The target is a DUF6573 family protein from Castellaniella, possibly a single domain of it.

Target sequence: MNTYEVGHGNRLSSRAQAIRDGRLIDITRQAGRVGFRVPVAITRAAWQDCVEWADTTASHETEDCRLHDLLRELNERAVLASELDPEGVALMRFYRVPAGAEHTVAEVTTLALHSGMDEHDMPIITISLAGEADYSAA

The binder is a helical minibinder of 90 residues.

Starting sequence: MSEEEALAEARRLYRAMADMREEVLRRLEAATDPEERRRLEEFRDEKLPELFRKLLFGPLEEVEAVRRRIEETMAEYGLGEEFRRRLAAR

This is the structural model for those sequences.
Amino acid sequence: MNTYEVGHGNRLSSRAQAIRDGRLIDITRQAGRVGFRVPVAITRAAWQDCVEWADTTASHETEDCRLHDLLRELNERAVLASELDPEGVALMRFYRVPAGAEHTVAEVTTLALHSGMDEHDMPIITISLAGEADYSAA
Amino acid sequence: MSEEEALAEARRLYRAMADMREEVLRRLEAATDPEERRRLEEFRDEKLPELFRKLLFGPLEEVEAVRRRIEETMAEYGLGEEFRRRLAAR
Repeated sequence: MNTYEVGHGNRLSSRAQAIRDGRLIDITRQAGRVGFRVPVAITRAAWQDCVEWADTTASHETEDCRLHDLLRELNERAVLASELDPEGVALMRFYRVPAGAEHTVAEVTTLALHSGMDEHDMPIITISLAGEADYSAA
Repeated sequence: MSEEEALAEARRLYRAMADMREEVLRRLEAATDPEERRRLEEFRDEKLPELFRKLLFGPLEEVEAVRRRIEETMAEYGLGEEFRRRLAAR
């Protein structure tokens, strides 16, 4: 069963609750800067894999750059892709240095860009790791 | 148009297009004319994804142009009246 629940009205919703709980991270502002026209969130797993960085001395600046690179590449790829549809998933290859890596060698991962509607009928996009079944509640 | 107004219009368009996808699926399930089936399949497989990409991405000031493109495409495939009805309901 998906982790999202519908029908709890304005006190509880699975997408809003997932954001409050940190299972989804709201990145709408950053996504808008590169051309996304709807609200965007990223799963915790995708964030930890592609954005979060363990080095505490400069982690905010590093994370900002990593997020920007991710969003720019996904936006450019999605604009060109023929596979994005209203209820579908677009799989996109993304190169990044994995979080916590001792070496600076970029490795590929596959991300999923999901389009759909949230509990308030707002068109939204969710970014996840490919194969991340619990993200499907979006 | 303000940013908030453009987002609201994009939301209305998205909802109406999602309604139209469901309408096309219903028509395909009932279609007996091969030419009508082929036309609806082309719309579902080629035009809808293109229209959704245009609606989801790009500058907000271009929402009006995207709306016109959607309306033109719907009309080309015989779906214009239904789209107007769905959009008015949203």

The site of interest on the target comprises a loop from G35 to V38, a helix bearing N75, A78 and V79, the loop after that helix, and strands that include L113, M117, P123 and I125. Every structure and binding effect described here is computed rather than measured. Each round alters the working design, the best so far, beginning with a sequence that has no reliably predicted placement on the target.

## Round 1: R15I/L55E

The binder's first helix loses a charge at R15, and its second gains one at L55; neither has an established partner. Against the working design, R15I/L55E likely loses on predicted binding. With neither complex reliably modelled, contacts offer no explanation.

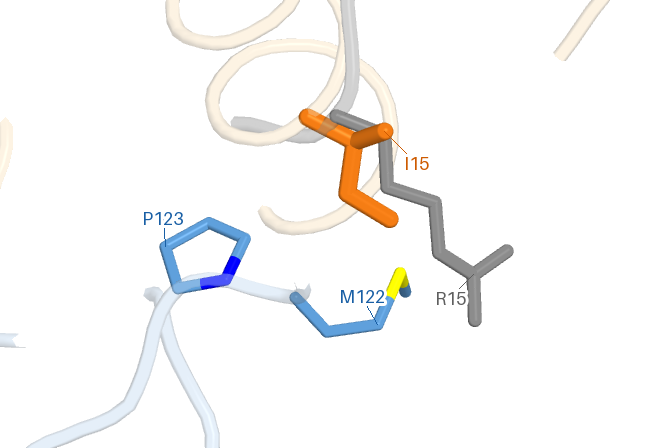
R15I near target M122 and P123, with the old binder overlaid on the new pose, the old side chain gray, the new orange and target residues blue. Throughout, dashed lines are the polar contacts of just the one model drawn; only those that persist from model to model count as bonds in the text.

## Round 2: L56T/G58A

Binder L56, ending the second helix, becomes polar, and G58 in the following loop gains a methyl group. Their contacts are unknown. Were the binder to take on both, the predicted result would be weaker binding. Its placement remains uncertain.

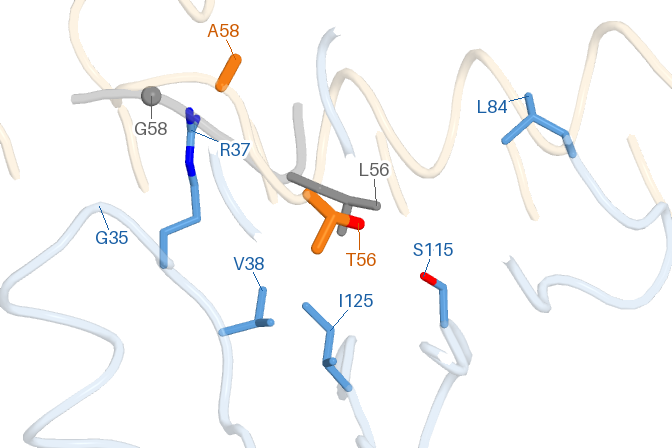
L56T/G58A with target G35, R37, V38, L84, S115 and I125.

## Round 3: R11L/V66Q

Leucine replaces R11 in the binder's first helix and glutamine replaces V66 in its third, neither having known partners. The variant is computed to reduce affinity, and yields no dependable structure to interpret.

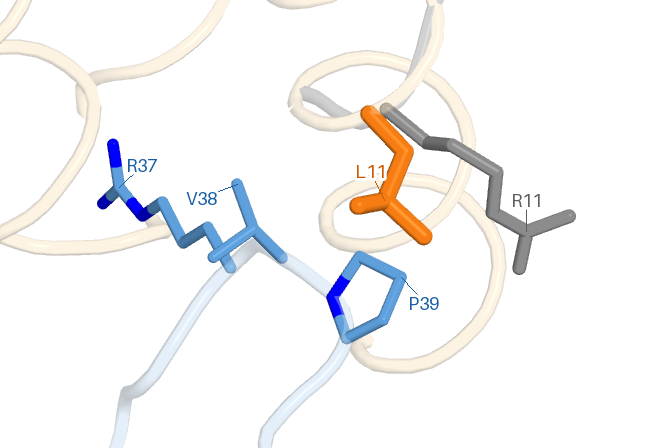
R11L near target R37, V38 and P39, with the old binder overlaid on the new pose.

## Round 4: G58H

Binder G58, still without defined contacts, takes an imidazole ring. Against the working design, G58H is expected to lose on binding. The loop may need glycine's flexibility, though the complex is too uncertain to show this.

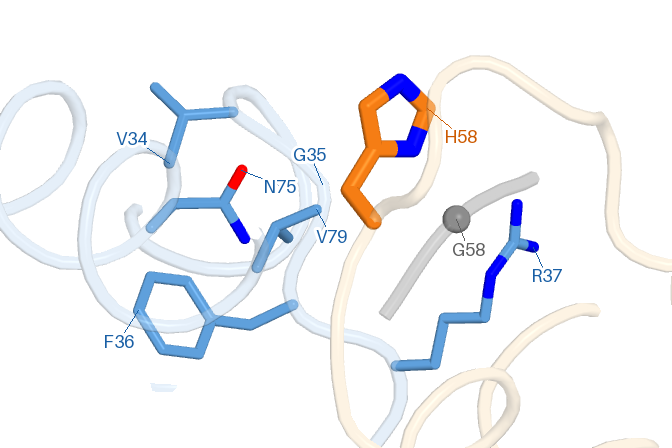
G58H beside target V34 to R37, N75 and V79.

## Round 5: F52S/P59K

Serine replaces F52 in the binder's second helix, and lysine replaces P59 in the loop. Neither has an assigned contact. Adopting the pair is predicted to weaken binding, for reasons the unresolved complex cannot reveal.

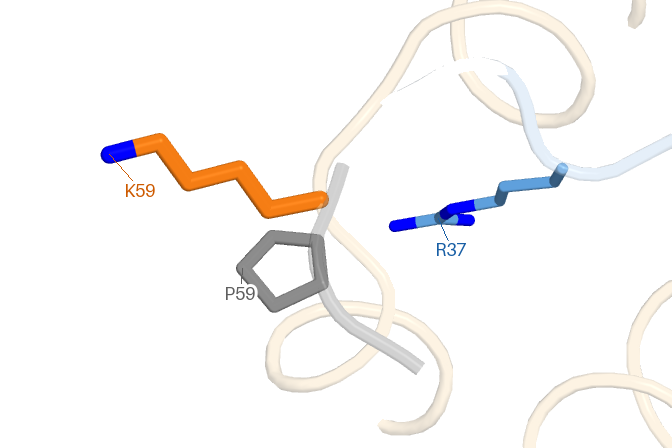
P59K beside target R37.

## Round 6: K54Q/F57G

The binder gives up the charge of helical K54 and the ring of loop residue F57, both without established partners. The modelled effect is lower affinity. No clear binding mode emerges, and the starting sequence remains the working design.

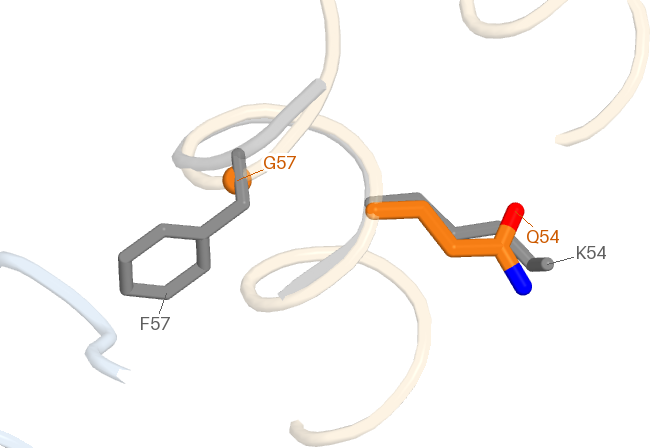
K54Q/F57G, with the old binder overlaid on the new pose and no target residue near enough to draw.

## Round 7: F52M

Binder F52, its contacts unknown, becomes methionine. Against the working design, F52M wins on predicted binding by a wide margin and is carried forward. The binder now docks in a well-defined way, with M52 against target P86. A flexible hydrophobic chain plausibly fits where a rigid ring does not.

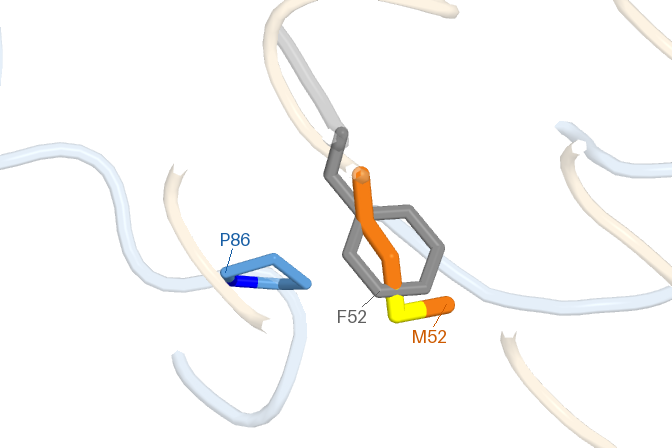
F52M beside target P86.

## Round 8: G58A

Alanine replaces binder G58, whose backbone hydrogen-bonds to target R37 and the backbone of G35. Were the binder to accept it, a large loss of binding is predicted. The defined placement disappears, suggesting that this turn needs backbone angles or a close approach that glycine best allows.

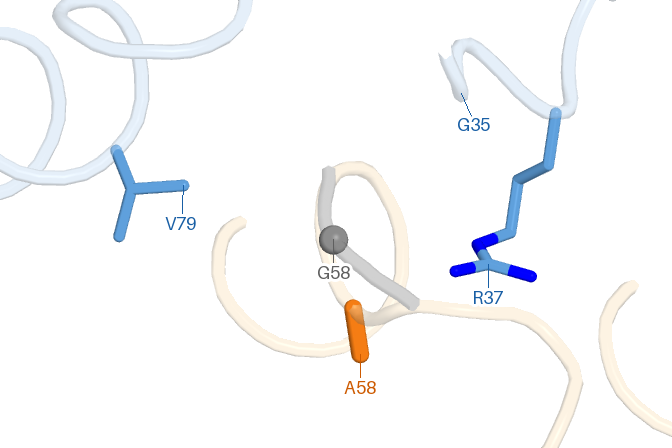
G58A with target G35, R37 and V79.

## Round 9: R15E

This change reverses the charge of binder R15, which rests against target M117, D121 and P123. The variant is computed to reduce affinity sharply. Docking becomes uncertain, perhaps because glutamate repels target D121.

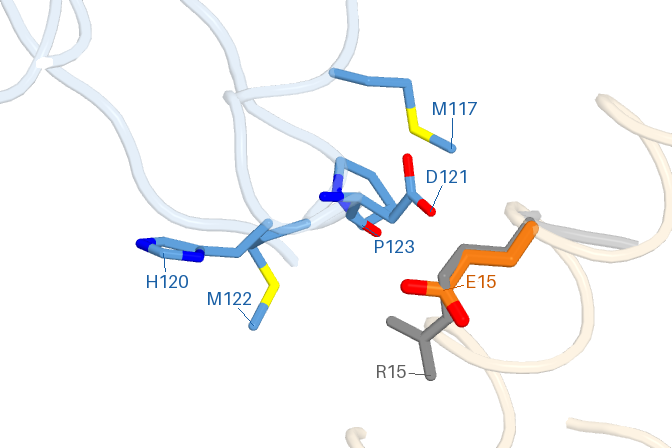
R15E overlaid on the earlier pose, near target M117 and H120 to P123.

## Round 10: F57N/P59S

Both loop residues become polar. Binder F57 lies among target F36, N75, A78, V79, L84 and I125, and its backbone, like that of binder P59, hydrogen-bonds to target R37. Against the working design, the pair loses heavily on predicted binding. No reliable complex remains. Lost hydrophobic burial is a likely cause, though removing proline may also loosen the loop.

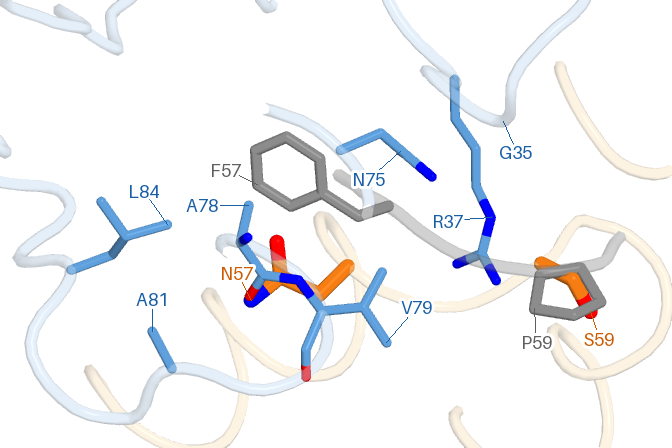
F57N/P59S overlaid on the earlier pose, near target R37, N75, A78, V79 and L84.

## Round 11: L7Q/L55M

L7, in the binder's first helix, touches target R37, while binder L55 hydrogen-bonds to it through the backbone. Taking on glutamine and methionine here is predicted to weaken binding. Q7 keeps its contact and binder A10 gains one with R37, but M55 only grazes that arginine, and binder R21 stops packing against target E87. The missing backbone bond may account for the loss.

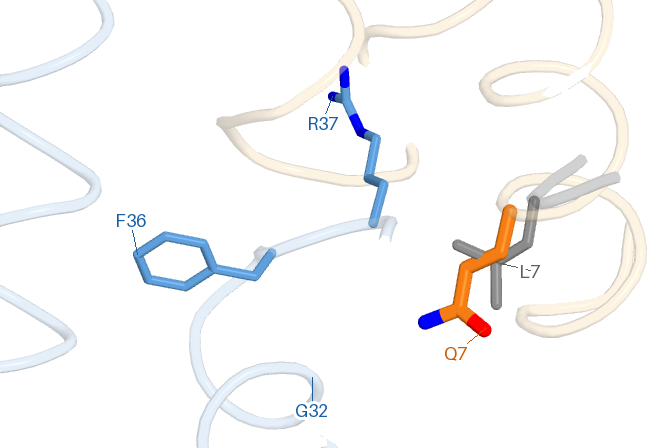
L7Q with target G32, F36 and R37.

## Round 12: A10E/G58Y

Larger residues replace binder A10, which skims target R37 from the first helix, and G58, which bonds to target G35 and R37. The variant has much lower computed affinity and cannot be placed reliably. Losing glycine could suffice, given round 8, so the effect of A10E is unknown.

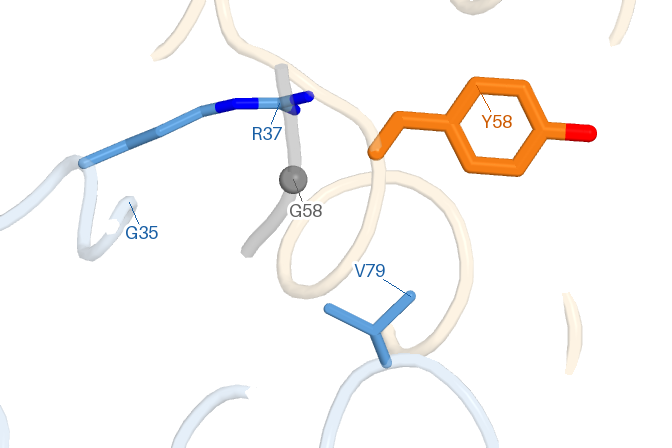
G58Y overlaid on the earlier pose, near target G35, R37 and V79.

## Round 13: A18E/R53K

Binder A18, in the first helix, brushes target M117. Binder R53, in the second, contacts target S82 and L84 and hydrogen-bonds to the L84 backbone. Against the working design, A18E/R53K likely ties on predicted binding and is not kept. E18 stays peripheral, and K53 bonds to the backbone of target A81. Binder R21 loses its salt bridge to target E87, and binder P49 leaves target P86, so these contacts seem dispensable or compensated.

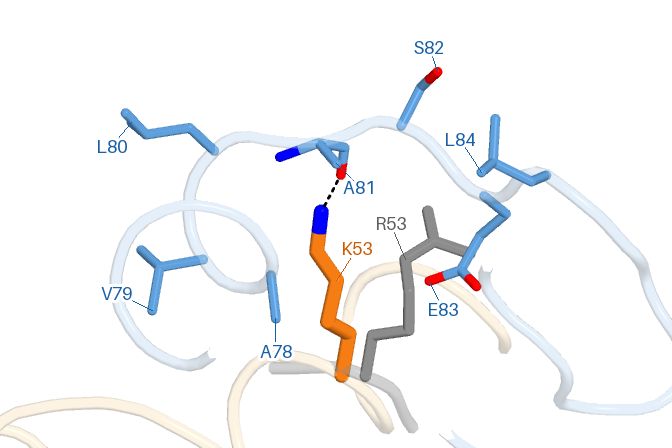
R53K beside target A78 to L84.

## Round 14: L56F

Phenylalanine replaces binder L56, which sits against target V38 and shares a backbone-to-backbone hydrogen bond with R37. Were the binder to take this ring, binding is expected to fall steeply. The complex loses definition, possibly because extra bulk pushes the paired backbones apart.

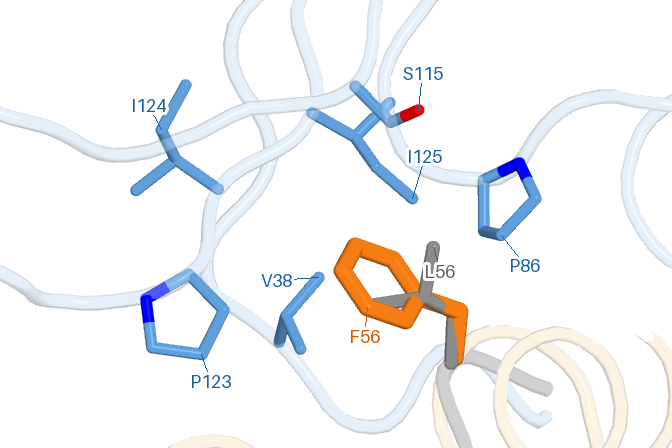
L56F among target V38, P86, S115 and P123 to I125.

## Round 15: R53S/L56W

Binder R53, which reaches target S82 and L84, shrinks, while L56, beside target R37 and V38, grows. The variant is predicted to reduce affinity greatly and has no dependable placement. Crowding at position 56 would agree with round 14, although losing the arginine may contribute.

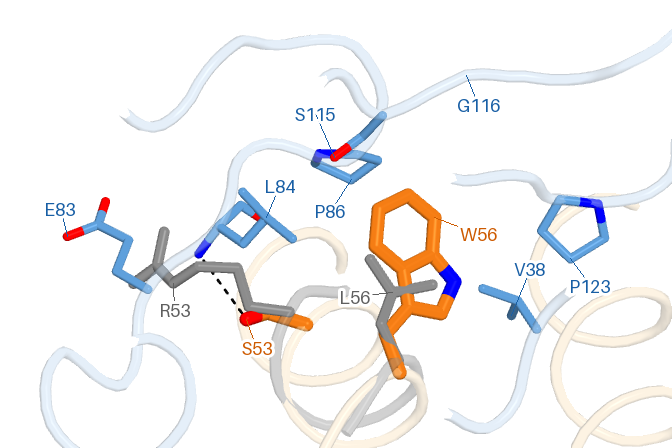
R53S/L56W near target V38, L84, P86, S115 and P123.

## Round 16: R11I/F57M

Binder R11 bonds to the backbone of target R37 and lies against V38, M122 and P123. Binder F57 occupies the largely hydrophobic patch around target F36 and A78. Against the working design, R11I/F57M likely wins on predicted binding, and both changes are kept.

I11 retains target M122 and P123. M57 meets target F36, N75, A78 and now L113, preserving its backbone bond to R37. Binder R53 gains the target's A78 backbone and A90, and binder K54 reaches V79, while binder R15 loses M117 and P123 and the R21 salt bridge breaks. The second helix may seat more closely, but neither change can be credited alone.

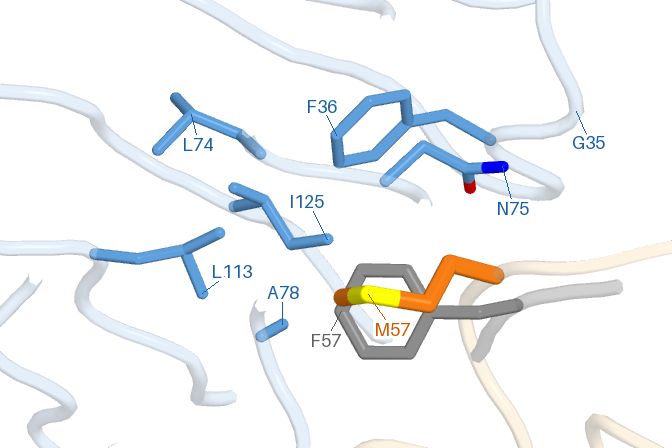
F57M among target F36, L74, N75, A78, L113 and I125.

## Round 17: E62D

Binder E62, a loop residue with no persistent target contact, is shortened by one methylene. Taking on E62D improves predicted binding, and it joins the working design. D62 likewise has no lasting partner. Binder R53 gains packing and a backbone hydrogen bond at target V79, while the bonds from binder G58 to target G35 and binder P59 to target R37 disappear. An indirect loop adjustment is possible, but the contacts do not settle the cause.

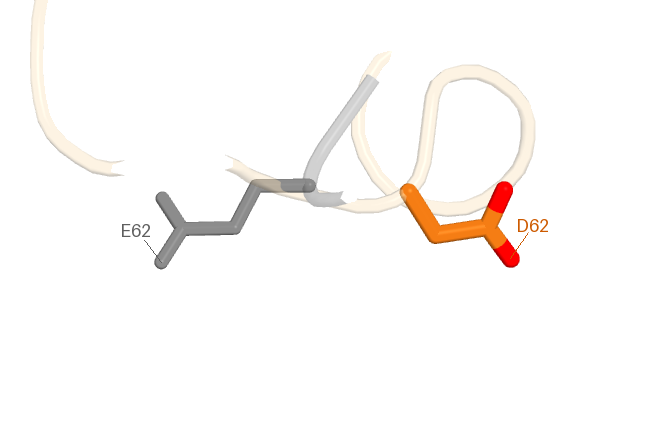
E62D, with no target residue near enough to draw.

## Round 18: M57L

Leucine replaces binder M57, which now touches target F36, N75, A78, V79 and L113. The change sharply reduces computed affinity. L57 keeps the backbone bond to target R37 but packs only against F36 and A78. Binder R53 loses target V79, and binder R15 its packing with D121. Leucine probably lacks the reach of methionine or phenylalanine.

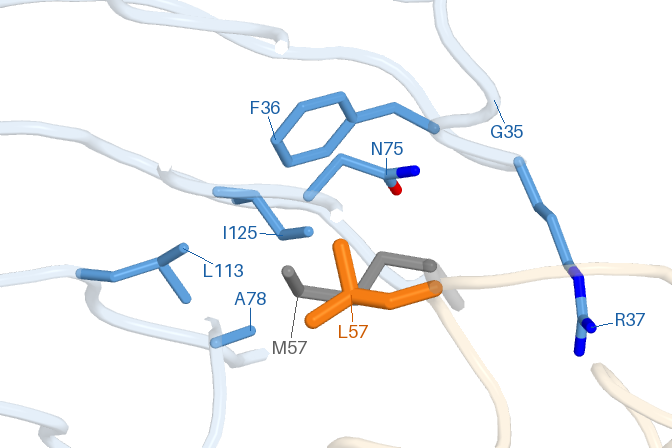
M57L among target F36, R37, N75, A78, L113 and I125.

## Round 19: G58A

Alanine again replaces binder G58, whose backbone now bonds to target R37 and N75. Against the working design, G58A loses heavily on predicted binding. Placement again becomes uncertain, suggesting that the need for glycine lies in the loop's shape rather than the earlier bond to target G35.

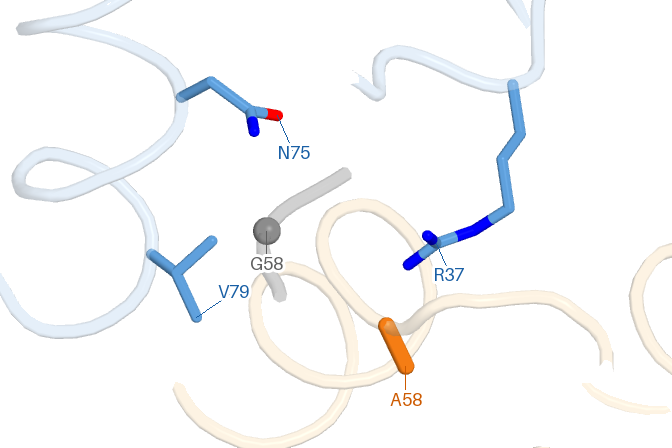
G58A overlaid on the earlier pose, near target R37, N75 and V79.

## The resulting design

The best design overall carries R11I/F52M/F57M/E62D. It has a confidently modelled interface and far better predicted binding than the start.

Final sequence: MSEEEALAEAIRLYRAMADMREEVLRRLEAATDPEERRRLEEFRDEKLPELMRKLLMGPLEDVEAVRRRIEETMAEYGLGEEFRRRLAAR

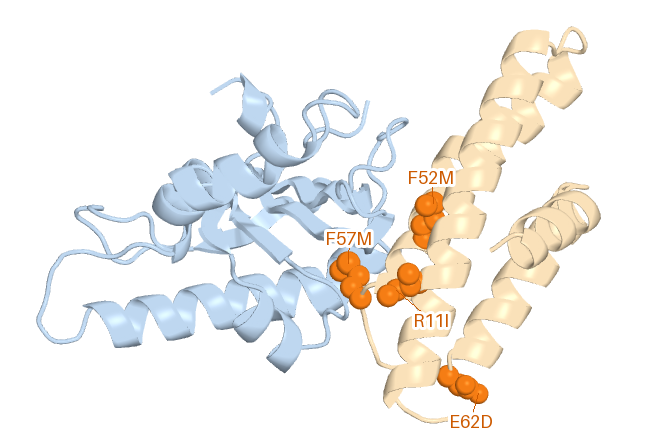
The final complex, with the target pale blue, the binder pale orange and side chains that differ from the start as orange spheres.

The predictions favor a binder whose backbone, from K54 to G58, offers hydrogen bonds to target R37. Within that stretch they favor leucine at 56 against target V38, P123 and I125, a long hydrophobic chain such as methionine at 57 reaching toward target F36 and L113, and glycine at 58. Binder R53 adds bonds to the backbone of the target helix.

On the binder's first helix, I11 covers target M122 and P123, the unvaried Y14 hydrogen-bonds to target S115 and G116, and R15 meets target D121. Methionine at binder position 52 and aspartate at 62 are also favored, though neither is among the final contacts. The changes to avoid, on these predictions, are an aromatic ring at 56, a shorter side chain at 57, any side chain at 58 and a negative charge at 15.